Researcher: The target is a MaoC-like domain-containing protein from Pentapetalae.

Target sequence: MLTKRLFSSSSASPNLFKIGSILKQTRTFTDADVLGYSELTHDANPLHFDAECAKDAGFNDRLVPGMLVASLFPRIIAAHFPGAIYVSQTLHFKLPVYIGEEIIAEVQATSIRRMKNKYIAKLSTKCIKCNGPLVIDGEATAMLPSLVIEPPNLASASS

Starting minibinder sequence: QKMSVSQKALDKIFKELFPEEYKKHKEKIRKSSKFRAQLFAKVNGSEELAIRFYRLYRKYYKEAQ

Modelled complex:
Amino acid sequence: MLTKRLFSSSSASPNLFKIGSILKQTRTFTDADVLGYSELTHDANPLHFDAECAKDAGFNDRLVPGMLVASLFPRIIAAHFPGAIYVSQTLHFKLPVYIGEEIIAEVQATSIRRMKNKYIAKLSTKCIKCNGPLVIDGEATAMLPSLVIEPPNLASASS
Amino acid sequence: QKMSVSQKALDKIFKELFPEEYKKHKEKIRKSSKFRAQLFAKVNGSEELAIRFYRLYRKYYKEAQ
Repeated sequence: MLTKRLFSSSSASPNLFKIGSILKQTRTFTDADVLGYSELTHDANPLHFDAECAKDAGFNDRLVPGMLVASLFPRIIAAHFPGAIYVSQTLHFKLPVYIGEEIIAEVQATSIRRMKNKYIAKLSTKCIKCNGPLVIDGEATAMLPSLVIEPPNLASASS
Repeated sequence: QKMSVSQKALDKIFKELFPEEYKKHKEKIRKSSKFRAQLFAKVNGSEELAIRFYRLYRKYYKEAQ
């Protein structure tokens, strides 16, 4: 089966990734998402399933796993740069994320280096709550096959 | 006392996963997070129990909403 990109023309004015470019995704994690993550990783930590266990540990409610929240960073890169290789990631978990909270994941280019047929991008990666507090910060490096930013796939996927 | 959605789901799940513990320790299962954490440790230590836990959680959490 051919992908859409194999027959797509580049006649549209491309949006190019450059130093300072920011890519975002808003997400609310549900109980179903946490269950799927736990099923996949084989981790049934009670902090994610039992509100009283979470409260005994000093949290307000059941937690979304921090690594699940951070998975948005490589997802943002993969969605905009198909075929990108996500090379490294540092993470600092500043605040808990609770099930049902809306968060915003941001990836910002801080440096871009050309190599023959690919690009090495350094990224500032942050998650914030809709009301502003920083939840996660860190840095990443990705190898991009192109600097052309594919549009977010949400409109294309709904067709 | 009023039970949350997650407490209702976990009560049903532990009744099925640990029927003997449930019969003997129903109040602890409902009221003690420390006791439930021990049951979660058993779930995390057994692939069979973990598979059953995820299936039951999907079922009963959906029903409790």

All structures and outcomes here come from computation, not from experimental measurement.

What does Leu10Tyr do in the binder's first helix, where the leucine rests against target Asp50?

Modeller: The mutant is expected to be a weaker binder, so the starting sequence remains the working design. It cannot be placed reliably on the target, leaving the tyrosine's contacts unknown. The ring may be too bulky for this spot.

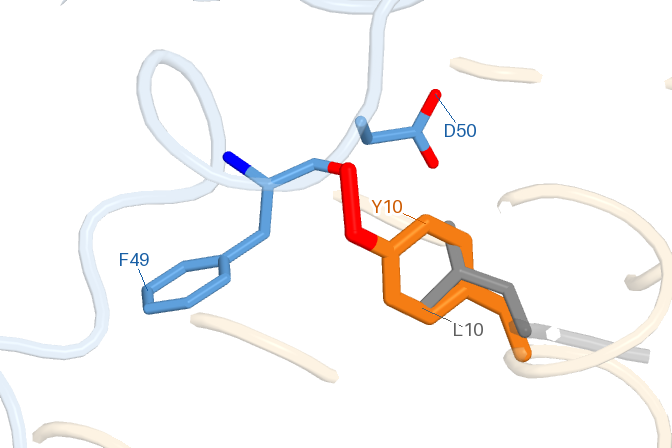
Binder mutation Leu10Tyr with target Phe49 and Asp50, showing the old side chain in gray, the new one in orange and target residues in blue. Dashes in these pictures mark polar contacts in a single prediction; the description keeps to bonds found in a majority of the models.

Researcher: In the same helix, Ser6 touches target Arg62. What about Ser6Thr?

Modeller: That is computed to be neutral and is not kept. Threonine holds the contact and adds a hydrogen bond to Arg62, which may do little more than replace bonds to water.

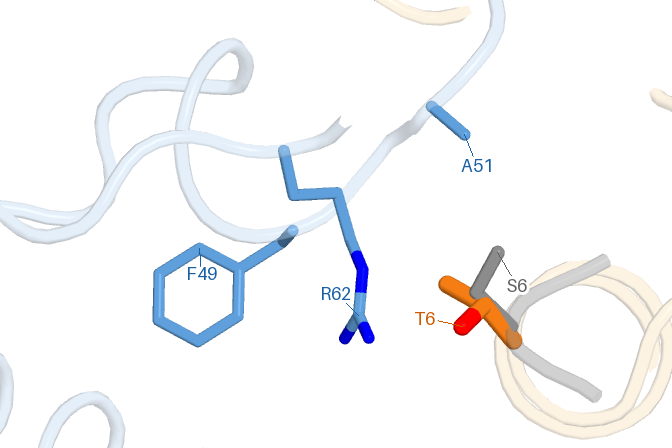
Ser6Thr with target Phe49, Ala51 and Arg62.

Researcher: And Glu16Lys together with Tyr61Phe? Binder Glu16 has no lasting target contact, while Tyr61, in the fourth helix, touches and hydrogen-bonds to target Asp31 and Arg62.

Modeller: Predicted binding is about the same, and neither mutation is carried forward. Lys16 stays off the target, and Phe61 keeps only the packing against Asp31. The tyrosine's hydrogen bonds seem dispensable, though the mutations could be offsetting each other.

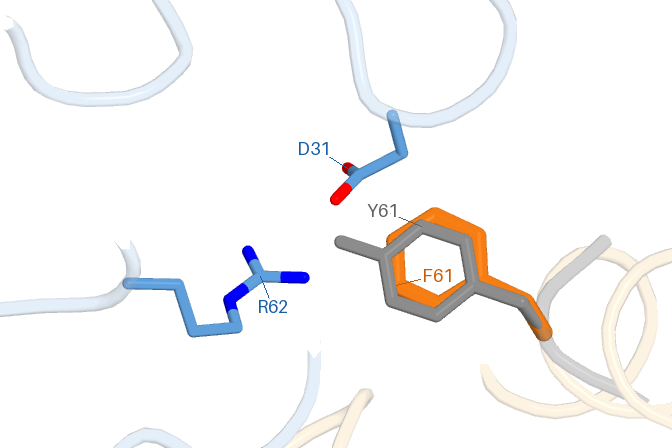
Tyr61Phe with target Asp31 and Arg62.

Researcher: Binder Tyr54, also in the fourth helix, lies against target Leu35, Ser38, Glu39 and Ala44 and hydrogen-bonds to the Ser38 backbone. How does Tyr54Phe fare?

Modeller: This mutant is expected to be a much stronger binder and becomes the working design. Phenylalanine gives up the hydrogen bond but keeps those neighbors and also reaches target His42, Asp43 and Phe49. Without a hydroxyl to accommodate, the ring probably settles more fully into the pocket.

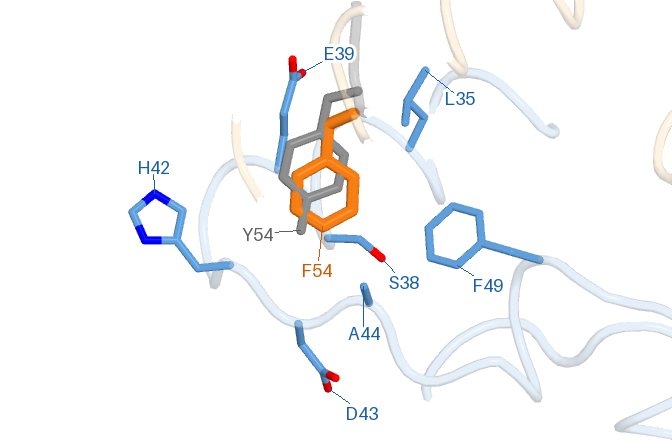
Tyr54Phe with target Leu35, Ser38, Glu39, His42, Asp43, Ala44 and Phe49.

Researcher: In the binder's third helix, Arg36 forms salt bridges with target Asp50 and Glu52. What happens with Arg36Tyr?

Modeller: It is computed to be strongly unfavorable, so arginine stays. No dependable bound arrangement emerges. The likely cause is that an uncharged ring cannot replace a positive side chain between these carboxylates.

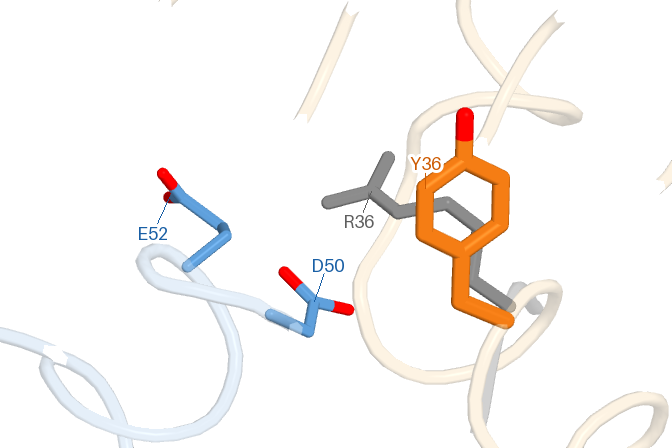
Arg36Tyr with target Asp50 and Glu52.

Researcher: Take Phe53Arg with Arg58Lys, in the fourth helix. Binder Phe53 contacts target Ala44 and Phe49, and binder Arg58 lies along target Leu35 and forms a salt bridge with Glu39.

Modeller: The double mutant is expected to be a far weaker binder and is dropped. Its position on the target is too uncertain to assign contacts. Lysine preserves a charge whereas arginine brings one into a hydrophobic patch, so Phe53Arg is the more drastic change chemically, but their effects cannot be separated here.

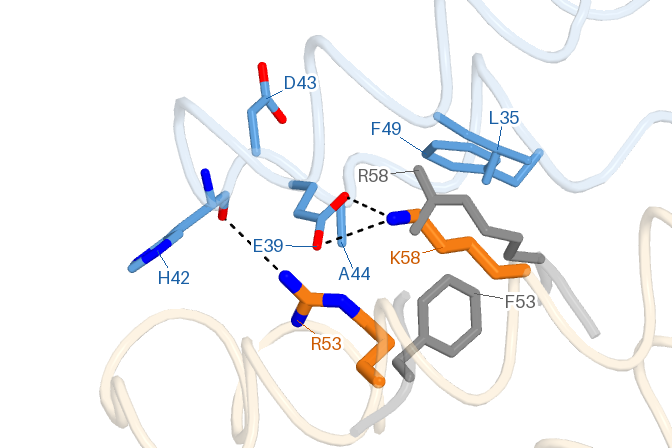
Phe53Arg and Arg58Lys with target Leu35, Glu39, His42, Asp43, Ala44 and Phe49.

Researcher: Back at binder Leu10, which sits against target Asp50, what does Leu10Ser give?

Modeller: The mutation is computed to be unfavorable, and leucine is retained. Serine makes no persistent target contact, and the hydrogen bond from binder Gln7 to target Glu52 disappears. With tyrosine also unfavorable, this position seems to suit a medium-sized hydrophobic side chain.

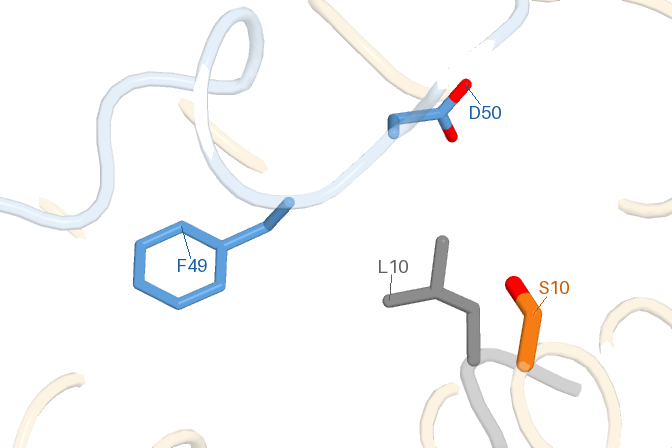
Leu10Ser with target Phe49 and Asp50.

Researcher: What about Ile13Val in the first helix plus Phe35Tyr in the third? Neither original residue is in regular contact with the target.

Modeller: Together they are computed to be favorable, and both join Phe54 in the working design. The new residues also stay off the target. Elsewhere, binder Leu10 gains contact with target Phe49, while binder Gln7 and Tyr57 lose their hydrogen bonds to target Glu52 and Arg62, respectively. The helices may shift a little, but the contacts do not clearly explain the gain, and neither mutation can be credited alone.

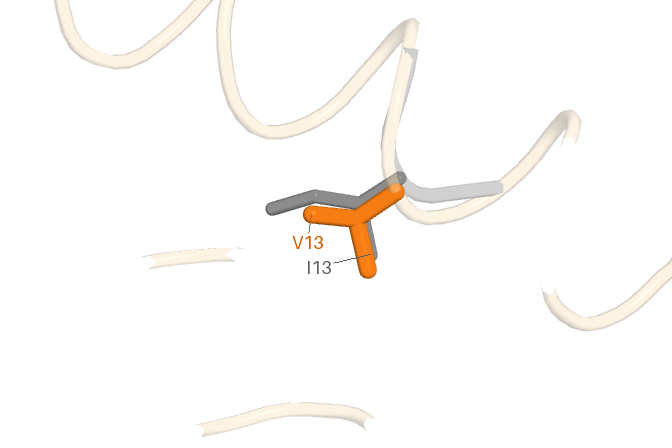
Ile13Val, with no target residue near enough to be drawn.

Researcher: Binder Phe54 sits among target Leu35, Ser38, Glu39, His42, Asp43, Ala44 and Phe49. How does Phe54Leu compare?

Modeller: It is expected to be a stronger binder, so the working design now carries Leu54. Leucine lets go of target Leu35 and Asp43 but keeps the rest, and binder Ile51 now meets target His42. A smaller nonpolar side chain may let the helix sit closer there. Across tyrosine, phenylalanine and leucine, fit seems to matter more than aromaticity or the number of neighbors.

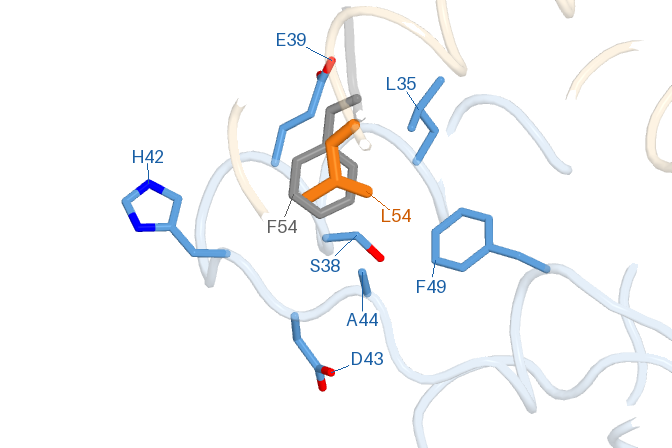
Phe54Leu with target Leu35, Ser38, Glu39, His42, Asp43, Ala44 and Phe49.

Researcher: Binder Tyr61 now touches and hydrogen-bonds to target Asp31. What is the effect of Tyr61Val?

Modeller: Little change in binding is expected, and tyrosine stays. Valine loses hold of the target, while binder Ser6 gains a hydrogen bond to the backbone of target Phe49. As the earlier mutant containing Phe61 suggests, the bond to Asp31 probably contributes little.

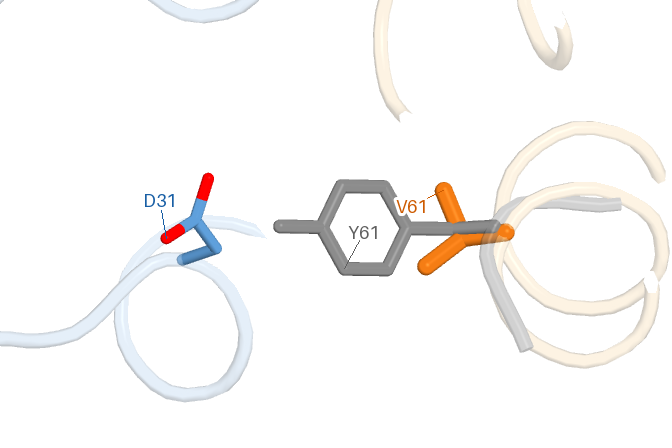
Tyr61Val with target Asp31.

Researcher: Lys34, in the binder's third helix, only grazes target Asp56. And Lys34Tyr?

Modeller: The computed effect is neutral, leaving the working design as it is. Tyrosine brushes Asp56 just as lightly, so the position is probably too peripheral for either side chain to matter much.

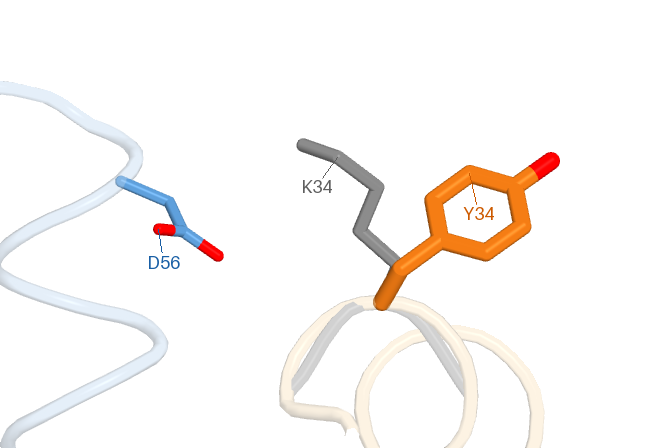
Lys34Tyr with target Asp56.

Researcher: A turn along that helix, Ala37 makes faint contact with target Cys53. What does Ala37Phe do?

Modeller: This mutant is expected to bind about equally well and is not adopted. The ring does lie against target Pro46 and Cys53, so there appears to be room for it. The contacts do not show why the added packing brings no benefit.

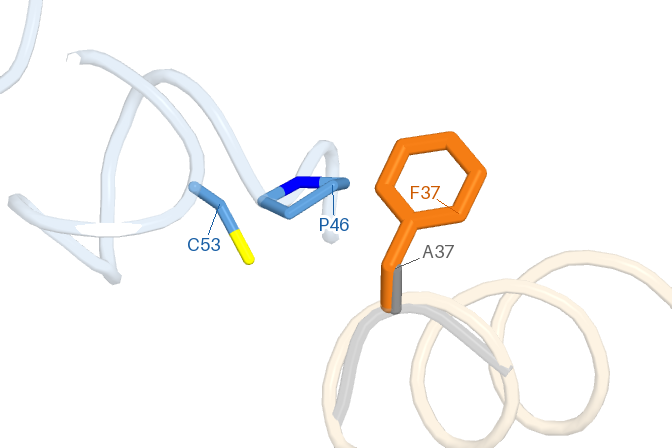
Ala37Phe with target Pro46 and Cys53.

Researcher: Ala50, in the binder's fourth helix, just reaches target His42. What about Ala50His?

Modeller: That is computed to be highly unfavorable, so alanine remains. Histidine hydrogen-bonds to target Ser38 and presses against His42 and Ala44. However, target His42 loses its hydrogen bond with binder Glu47 and its contact with binder Ile51, and binder Leu10 parts from target Phe49. The larger side chain probably acts as a wedge, making its own contacts at the expense of the wider fit.

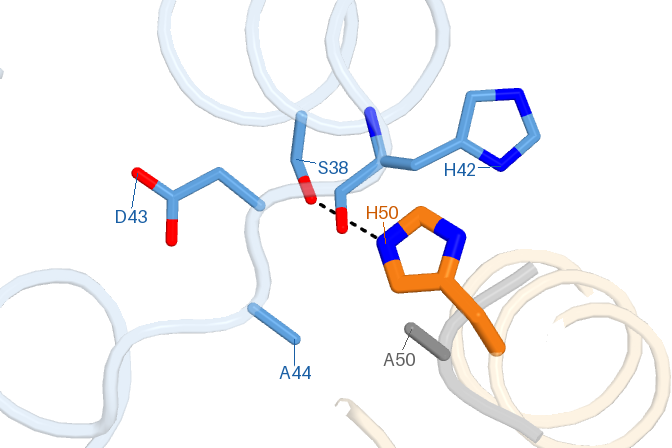
Ala50His with target Ser38, His42, Asp43 and Ala44.

Researcher: Near the end of that helix, binder Lys62 has no consistent partner on the target. How does Lys62Glu fare?

Modeller: The charge reversal is computed to be neutral and is not carried forward. Glutamate finds no partner either, presumably because this position faces solvent.

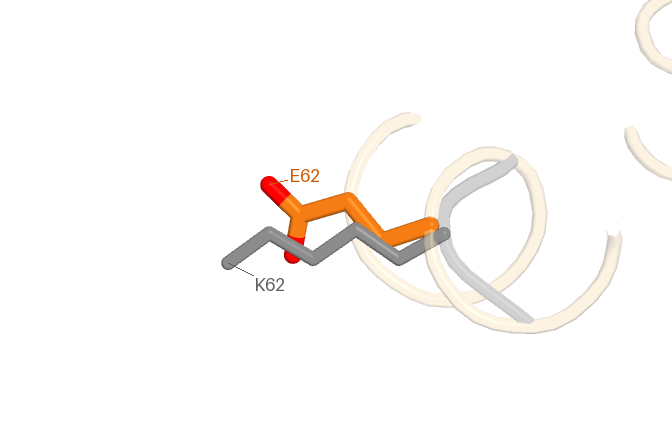
Lys62Glu, with no target residue close enough to be shown.

Researcher: And Arg36Glu, at the binder arginine that pairs with target Asp50 and Glu52?

Modeller: A much weaker binder is expected, and the working design keeps Arg36. The salt bridges are gone, glutamate puts a negative charge near target Asp50, and binder Leu10 loses contact with target Phe49. Repulsion probably contributes, but uncharged tyrosine is also strongly unfavorable, which points to a need for the positive charge itself.

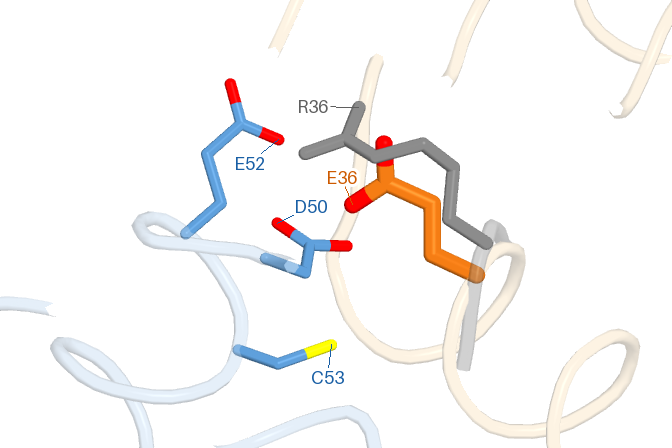
Arg36Glu with target Asp50, Glu52 and Cys53.

Researcher: Arg55, in the binder's fourth helix, has marginal contact with target Glu39. What does Arg55Lys change?

Modeller: Predicted binding is essentially unchanged, so arginine is left in place. Lysine keeps the charge but does not engage the target, suggesting that the original contact is worth little.

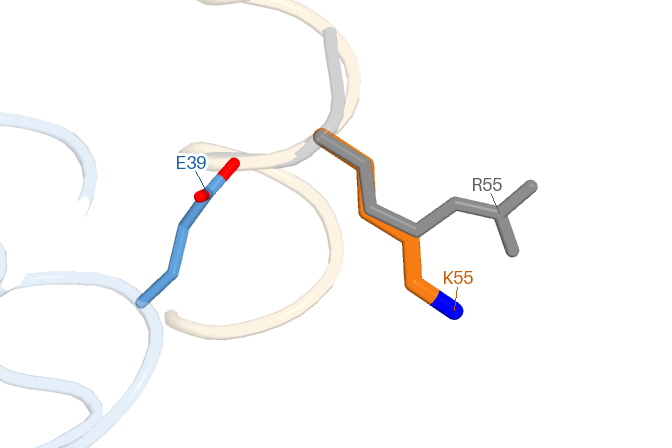
Arg55Lys with target Glu39.

Researcher: What about Phe53Val, where the binder's ring rests on target Ala44 and Phe49?

Modeller: It is computed to be very unfavorable and is not kept. Valine only skims Ala44 and no longer reaches Phe49. Binder Leu10 also loses target Phe49, and binder Phe40 loses target Asp50. The large hydrophobic ring seems to support the surrounding packing, which also fits the result for the double mutant containing Arg53.

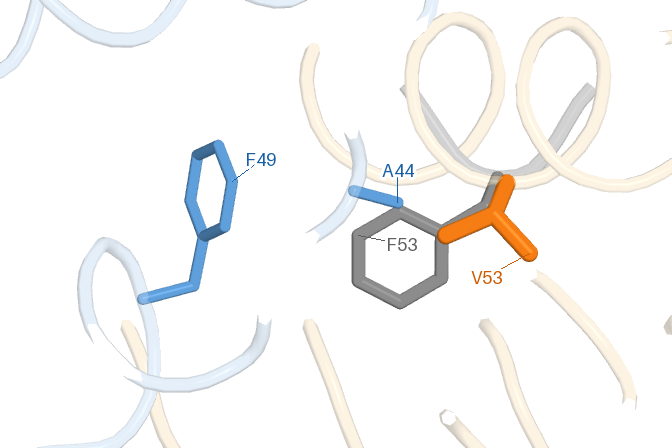
Phe53Val with target Ala44 and Phe49.

Researcher: Which design is best overall?

Modeller: The working design with Ile13Val, Phe35Tyr and Tyr54Leu, the last reached by way of phenylalanine. It is expected to be a much stronger binder than the starting design, and its interface is predicted with confidence.

Final sequence: QKMSVSQKALDKVFKELFPEEYKKHKEKIRKSSKYRAQLFAKVNGSEELAIRFLRLYRKYYKEAQ

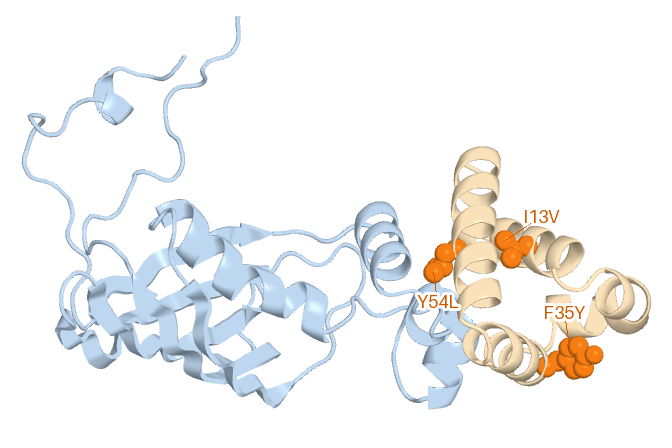
The whole final complex, with the target in pale blue, the binder in pale orange and side chains that differ from the start as orange spheres.

Researcher: So what does this target want from a binder?

Modeller: The predictions favor close hydrophobic packing around target Ala44 and Phe49, next to a positive charge that meets target Asp50 and Glu52. On the binder, that means arginine at 36, a large hydrophobic ring at 53 and a medium-sized nonpolar residue such as leucine at 10. Position 54 does best with leucine, followed by phenylalanine and then tyrosine, and position 50 seems to need something small, like alanine. Val13 and Tyr35 are favored as a pair.

Binder Ser33, Phe40, Asn44, Glu47, Ile51, Tyr57 and Arg58 also line the modelled interface, though no mutant isolates their contributions. The substitutions at binder positions 6, 34, 37, 55, 61 and 62 make little computed difference.

The predictions argue against removing or reversing the charge at 36, shrinking 53, crowding 50, or making 10 much larger or small and polar. They give no reason to chase extra hydrogen bonds at the cost of that close fit.